# Substitutions in a nanobody against a Bacillus MinD family ATPase domain protein

The target was a MinD family ATPase domain protein from Bacillus, possibly a single domain of it.

Target sequence: MEYTTTCNLELSERFDYVTIDLEKQFFCIDVVNLQSNTAVLKISINLEKDETMVEGNIIQYDTLYIDTLLQGLKCIAQTCIDRNLRNQEELFAFLEEN

Starting nanobody, numbered sequentially rather than by an antibody scheme: QVQLVESGGGMVQPGGSLRLSCAASGFTISMNIMSWVRRAPGKGPEWVSDIDFDRGRTYYADSVKGRFTISRDNAKNTLYLQMNSLKPEDTALYYCVKIHFPRYGFHESWGQGTQVTVSS

In silico complex, binder last:
Amino acid sequence: MEYTTTCNLELSERFDYVTIDLEKQFFCIDVVNLQSNTAVLKISINLEKDETMVEGNIIQYDTLYIDTLLQGLKCIAQTCIDRNLRNQEELFAFLEEN
Amino acid sequence: QVQLVESGGGMVQPGGSLRLSCAASGFTISMNIMSWVRRAPGKGPEWVSDIDFDRGRTYYADSVKGRFTISRDNAKNTLYLQMNSLKPEDTALYYCVKIHFPRYGFHESWGQGTQVTVSS
């Protein structure tokens, strides 16, 4: 059985990890629309304080999508700490090996 | 091709326990974020729990913390959800979800779901 969605077949967004601050446990991620090359969501995660902030028009997204995205980004942020990944290039190299 | 097959659902009385299983093929579960999501009758889907791809850290929705435990058996490529102290509000179709986090986009692959019914 094939589990294919529009998201799996058509990539319209990219994730820019614009801040990876391991000392503050603070992470900023821009969700960028590939056609306009503008950020449609800006996500901040503070793992030390267990705080997450989302800026942008979240109404256009399924609520489950936002919830799973935020939890997934927390996993990525924690991995940056665990593996001492200090920038987006190091993160992507690690993710591509997996 | 990615396949996720859930099992272990059924009918149980309040306070009871069930263990859900999700047999995965076509990918390695320990290299992906794996998730349980549930859909109650007449409601939208609700995230339940994640286990991460790197060190197996676990995360839970507040509504299930202390009652549910996500785990995996990497040798069997199988994801589990141990559900204890079940309540009527836990009644839902439970889905196993593979979350892939590439440089471009955020992708989900879903199983067919397994029904959990909690009633007296």

All structures and effects on binding below came from a structure prediction model, so they are presumably reasonable estimates, but none was measured.

1. The first mutant carried P102→S in CDR3, where the proline had made no steady contact with the target. It ranked higher than the starting design and became the incumbent. S102 lightly brushed target F92 and L95, while binder Y104 lost its contact with target R14 and binder G105 lost its backbone hydrogen bond to target E13. These contacts did not explain the gain, although removing the proline ring may have let the loop settle with less strain.

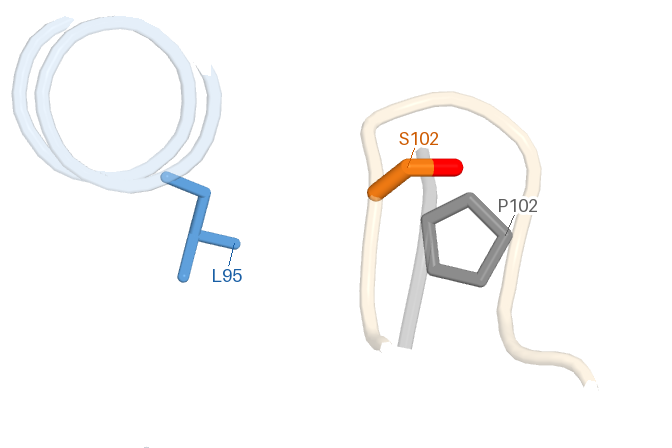
P102→S beside target L95, with the old side chain in gray, the new one in orange and the target in blue. These views use one predicted model apiece and draw its polar contacts as dashes; the description keeps to bonds found in a majority of the models.

2. R55→P/R57→L replaced both CDR2 arginines. R55 had rested on target D82 and hydrogen-bonded to its backbone, close to the like charge of target R83; R57 had lain against target Q78 and formed a salt bridge with D82. The mutant ranked about level with the incumbent and was not kept. P55 had no steady contact, and L57 retained only Q78. Binder D54 traded its salt bridge with R83 for a hydrogen bond involving backbone, binder I33 reached target I76, and binder R103 gained a backbone hydrogen bond to target F15. Gains and losses may have cancelled.

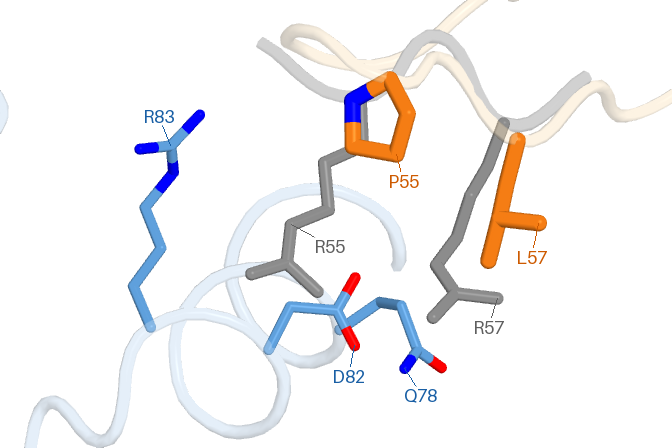
R55→P/R57→L with target Q78, D82 and R83.

3. R57→Y changed only the arginine that had touched target Q78 and paired with target D82. The modelled interface improved, and this mutant became the incumbent. Y57 stayed against Q78 without the salt bridge. Elsewhere, binder R103 gained the backbone hydrogen bond to target F15, and binder E108 lost a hydrogen bond to target T68. A neutral ring may have suited this stretch of helix better than a long, flexible cation, whose ion pair has to compete with water.

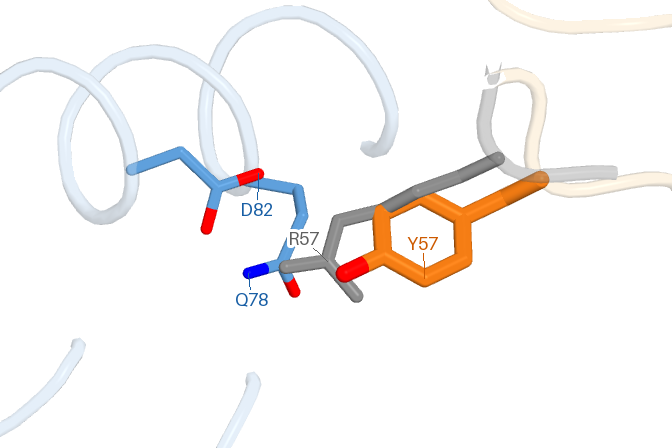
R57→Y with target Q78 and D82.

4. N32→T/D52→S combined a substitution in CDR1, where N32 had no steady target contact, with one in CDR2, where D52 had sat against target C75. The calculation favored the pair, and both were carried forward in the new incumbent. T32 likewise made no steady contact, and S52 remained on C75. Binder W47 picked up target D67, and binder Y104 regained target R14. Serine plausibly spared the cost of holding a carboxylate against an uncharged surface, but the contributions of the two substitutions could not be separated.

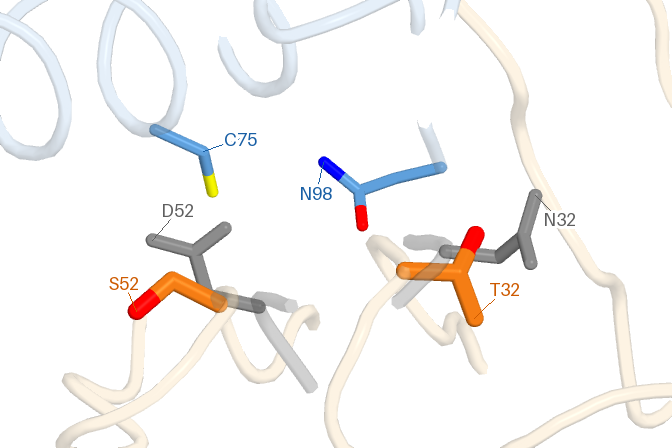
N32→T/D52→S with target C75 and N98.

5. R103→Q altered a CDR3 arginine that had hydrogen-bonded backbone to backbone with target F15, leaned on target F92 and formed a salt bridge with target E96. The mutant was predicted to bind worse than the incumbent and was set aside. Q103 preserved the backbone bond and the F92 contact but not the salt bridge, and binder W47 lost target D67. The missing positive charge was the likeliest cause, since glutamine is long and polar but cannot form an ion pair with glutamate.

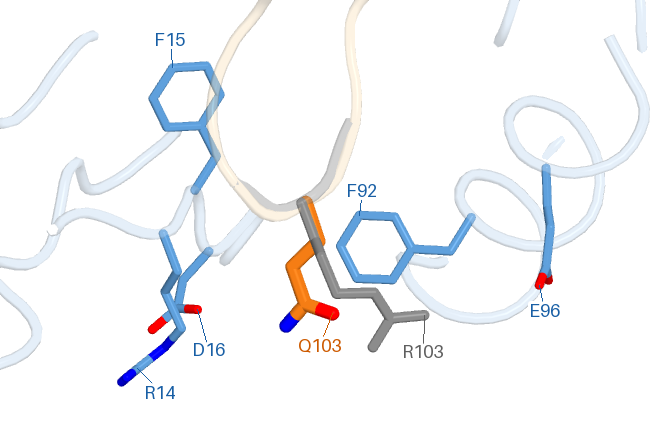
R103→Q with target R14, F15, D16, F92 and E96.

6. F53→W enlarged the CDR2 ring that had nestled against target I76, T79 and F94. This mutant ranked far lower, and the incumbent stood. W53 kept those partners and added target C75 and L95, while binder W47 lost target D67. Touching more of the target therefore did not mean a better fit. The indole may have been too bulky to sit comfortably among these helical residues, although the contacts alone did not show why.

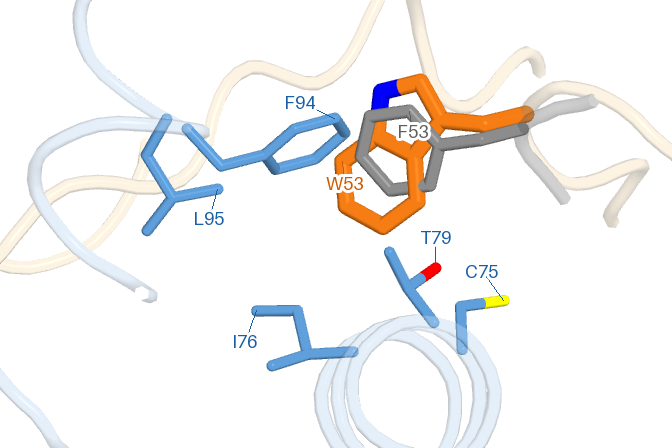
F53→W with target C75, I76, T79, F94 and L95.

7. R103→P returned to the arginine that had engaged the target's F15 backbone, F92 and E96. The modelled interface deteriorated sharply, so arginine was retained. P103 still had the backbone bond and the F92 contact, but no salt bridge. Binder Y104 lost target R14 and binder W47 lost target D67, whereas binder Y57 came to touch and hydrogen-bond with target D82. Like glutamine, proline removed the charge; its larger penalty may have come from also restricting the backbone where CDR3 met the target strand.

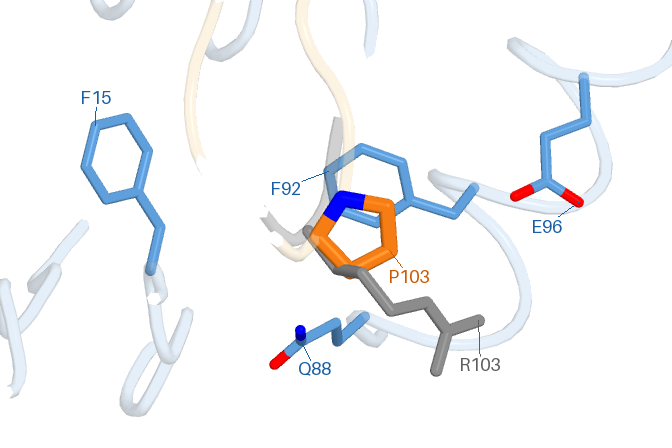
R103→P with target F15, Q88, F92 and E96.

8. Y57→R/S102→L restored the starting arginine in CDR2 and placed a larger, hydrophobic side chain in CDR3. Y57 had rested on target Q78, and S102 had grazed target F15, Y17, F92 and L95. The calculation strongly disfavored the pair, and neither was kept. R57 touched Q78 and re-formed the salt bridge with target D82, while L102 found no steady partner. Binder D54 now lay against target T79 and R83, near the like charge of D82, and binder W47 lost target D67. Either charge repulsion or a poorly accommodated leucine could have been responsible; this mutant alone could not distinguish them.

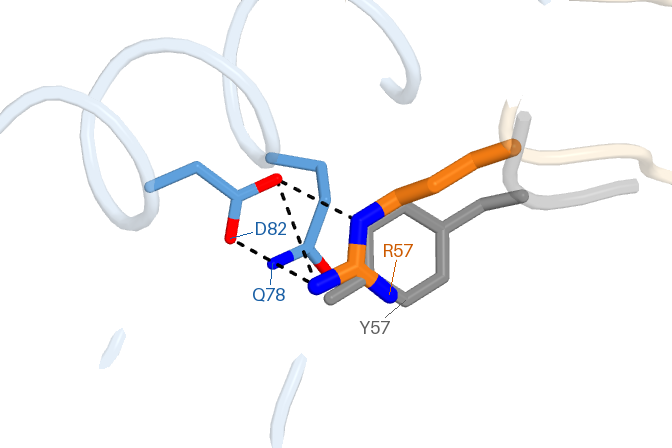
The Y57→R substitution with target Q78 and D82.

9. G105→P replaced a CDR3 glycine that had made only glancing contact with target F15. Predicted binding was far worse than for the incumbent, which stayed in place. P105 touched F15 just as lightly, binder Y57 gained contact and a hydrogen bond with target D82, and binder W47 lost target D67. Such modest shifts did not account for the size of the drop. Glycine allows backbone angles that proline forbids, and the loop may have depended on that freedom.

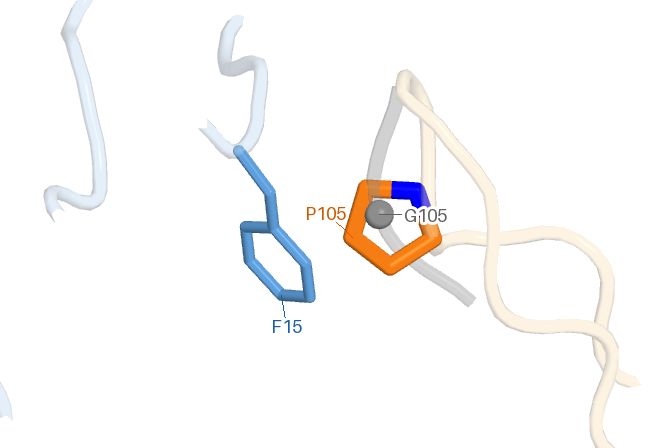
G105→P with target F15.

10. D54→A removed the CDR2 carboxylate that had formed a salt bridge with target R83. The mutant ranked far below the incumbent and was dropped. A54 only skimmed R83, and no other contacts changed. With the rest of the interface undisturbed, the lost ion pair was the most direct explanation, suggesting that this basic spot on the target helix needed an acidic partner.

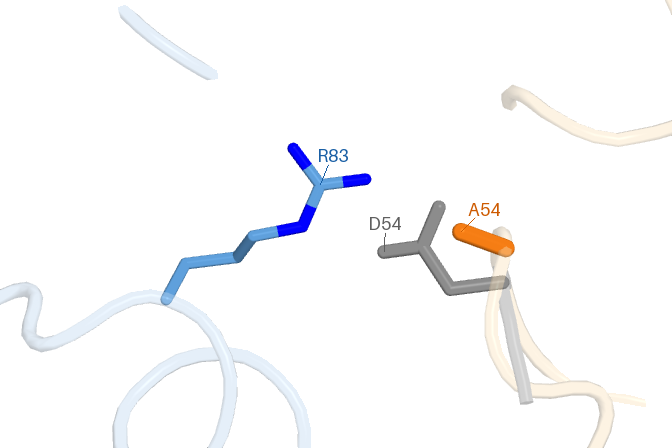
D54→A with target R83.

11. Y57→Q/F101→N exchanged two aromatic side chains for amides. Y57 had contacted target Q78, while F101 in CDR3 had sat among target F15, L69, G72, L73 and I76. This mutant was heavily disfavored by the calculation and went no further. The model could not place it on the target with confidence, so no new contacts could be assigned. A small polar residue facing so hydrophobic a patch seemed the likelier problem, but the substitutions were not isolated from each other.

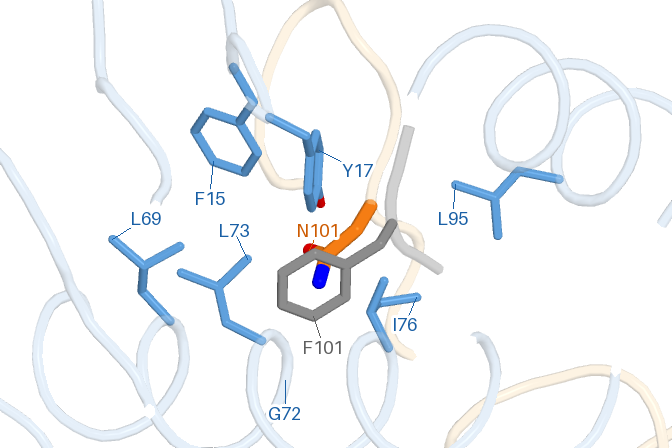
The F101→N substitution with target F15, Y17, L69, G72, L73, I76 and L95.

12. S102→T added a methyl group to the CDR3 serine that had lightly touched target F15, Y17, F92 and L95. Predicted binding was essentially unchanged, and the incumbent kept its serine. T102 made only faint contact with F15. Shedding the other light contacts had no evident cost, which suggested that this position mattered more for the shape of the loop than for packing, and that either small hydroxyl-bearing residue would serve.

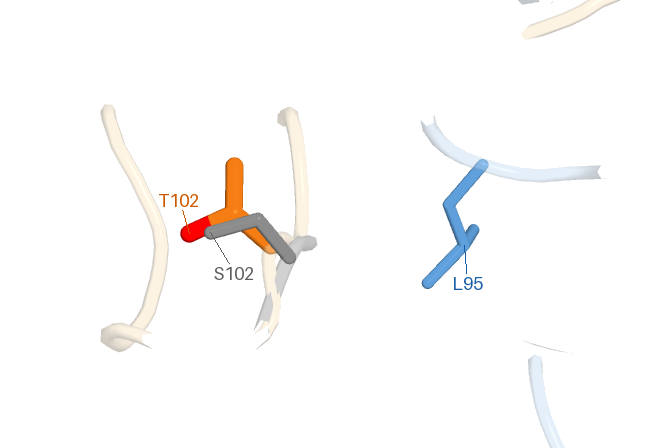
S102→T with target L95.

13. Y57→R, this time on its own, replaced the tyrosine that had lain against target Q78. It ranked far lower than the incumbent and was not adopted. R57 kept Q78 and regained the salt bridge with target D82, but binder D54 again lay against target T79 and R83, close to the negative charge of D82. Binder W47, I99 and Y104 lost target D67, T68 and R14, respectively. The arginine may have gained its ion pair at the price of a poorer fit elsewhere. It was enough by itself to cause a large drop, so the result of mutant 8 could not be blamed on L102. The penalty also exceeded the gain from the opposite change in mutant 3, perhaps because the binder now carried T32 and S52.

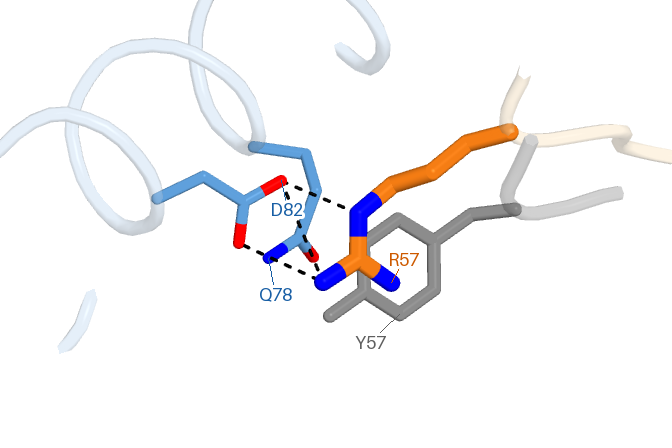
Y57→R with target Q78 and D82.

14. I33→F put an aromatic ring in CDR1, where isoleucine had fitted against target G72, C75 and I76. The modelled interface deteriorated greatly, and isoleucine stayed. F33 kept G72 and C75 but touched target Q71 in place of I76. Binder F101 lost target L69 and L73 and gained L95, binder F53 picked up C75, and binder W47 lost target D67. The larger side chain appeared to have crowded the middle of the interface and shifted F101 off part of its hydrophobic seat.

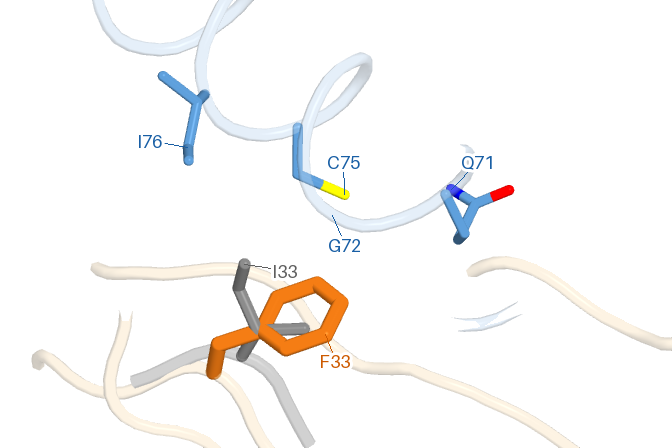
I33→F with target Q71, G72, C75 and I76.

15. R55→S shortened the CDR2 arginine that had rested against target D82. The calculation neither favored nor disfavored it, and the incumbent was unchanged. S55 formed a hydrogen bond to D82, with no changes elsewhere. One modest interaction probably stood in for another. Together with the level result of mutant 2, which had proline here, this suggested that the position did not require a positive charge.

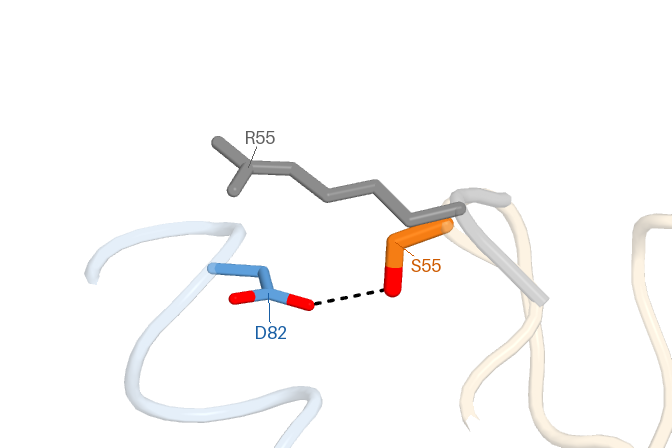
R55→S with target D82.

16. F101→Y added a hydroxyl to the CDR3 ring that had been lodged among target F15, L69, G72, L73 and I76. The mutant was predicted to bind far worse, so phenylalanine was retained. Y101 hydrogen-bonded to the backbone of target T68 and L69 and kept the other partners, but its packing against L69 was gone, as was the contact of binder W47 with target D67. The new hydrogen bonds presumably did not repay the cost of stripping water from the hydroxyl and fitting it into a tight, nonpolar site.

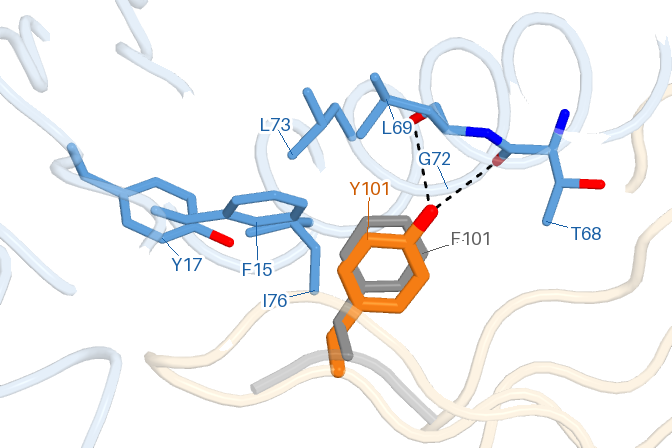
F101→Y with target F15, Y17, T68, L69, G72, L73 and I76.

The best design overall was mutant 4, which carried N32→T/D52→S/R57→Y/P102→S relative to the start. It ranked far higher than the starting design, and its interface was predicted with confidence.

Final sequence: QVQLVESGGGMVQPGGSLRLSCAASGFTISMTIMSWVRRAPGKGPEWVSDISFDRGYTYYADSVKGRFTISRDNAKNTLYLQMNSLKPEDTALYYCVKIHFSRYGFHESWGQGTQVTVSS

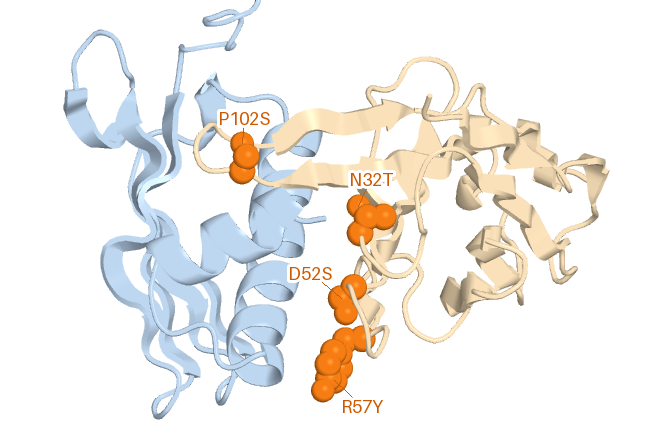
The whole final complex, with the target in pale blue, the binder in pale orange and the side chains that differ from the start as orange spheres.

Against this target, the predictions favored a closely fitted hydrophobic center. Binder F101 sat among target F15, L69, G72, L73 and I76, binder I33 covered target G72, C75 and I76, and binder F53 met target I76, T79 and F94. Phenylalanine at 101 and 53 and isoleucine at 33 were each strongly preferred to the larger replacement tried. Binder F106 extended this surface over target F15, Y65, T68 and L69, and the binder's framework residues V37, P45 and W110 gathered around target L64, although none of these was varied.

Around that center, the calculation favored an acid at binder 54 facing target R83 and an arginine at binder 103 facing target E96. At binder 57 it preferred tyrosine against target Q78 to arginine, even though arginine offered a salt bridge. It also favored serine or threonine at binder 102, glycine over proline at 105, and T32 with S52 as a pair, while binder 55 was tolerant. The changes to avoid, by these predictions, were extra bulk at binder 33 or 53, a polar group at 101, loss of the charge at 54 or 103, and proline at 102, 103 or 105 in CDR3.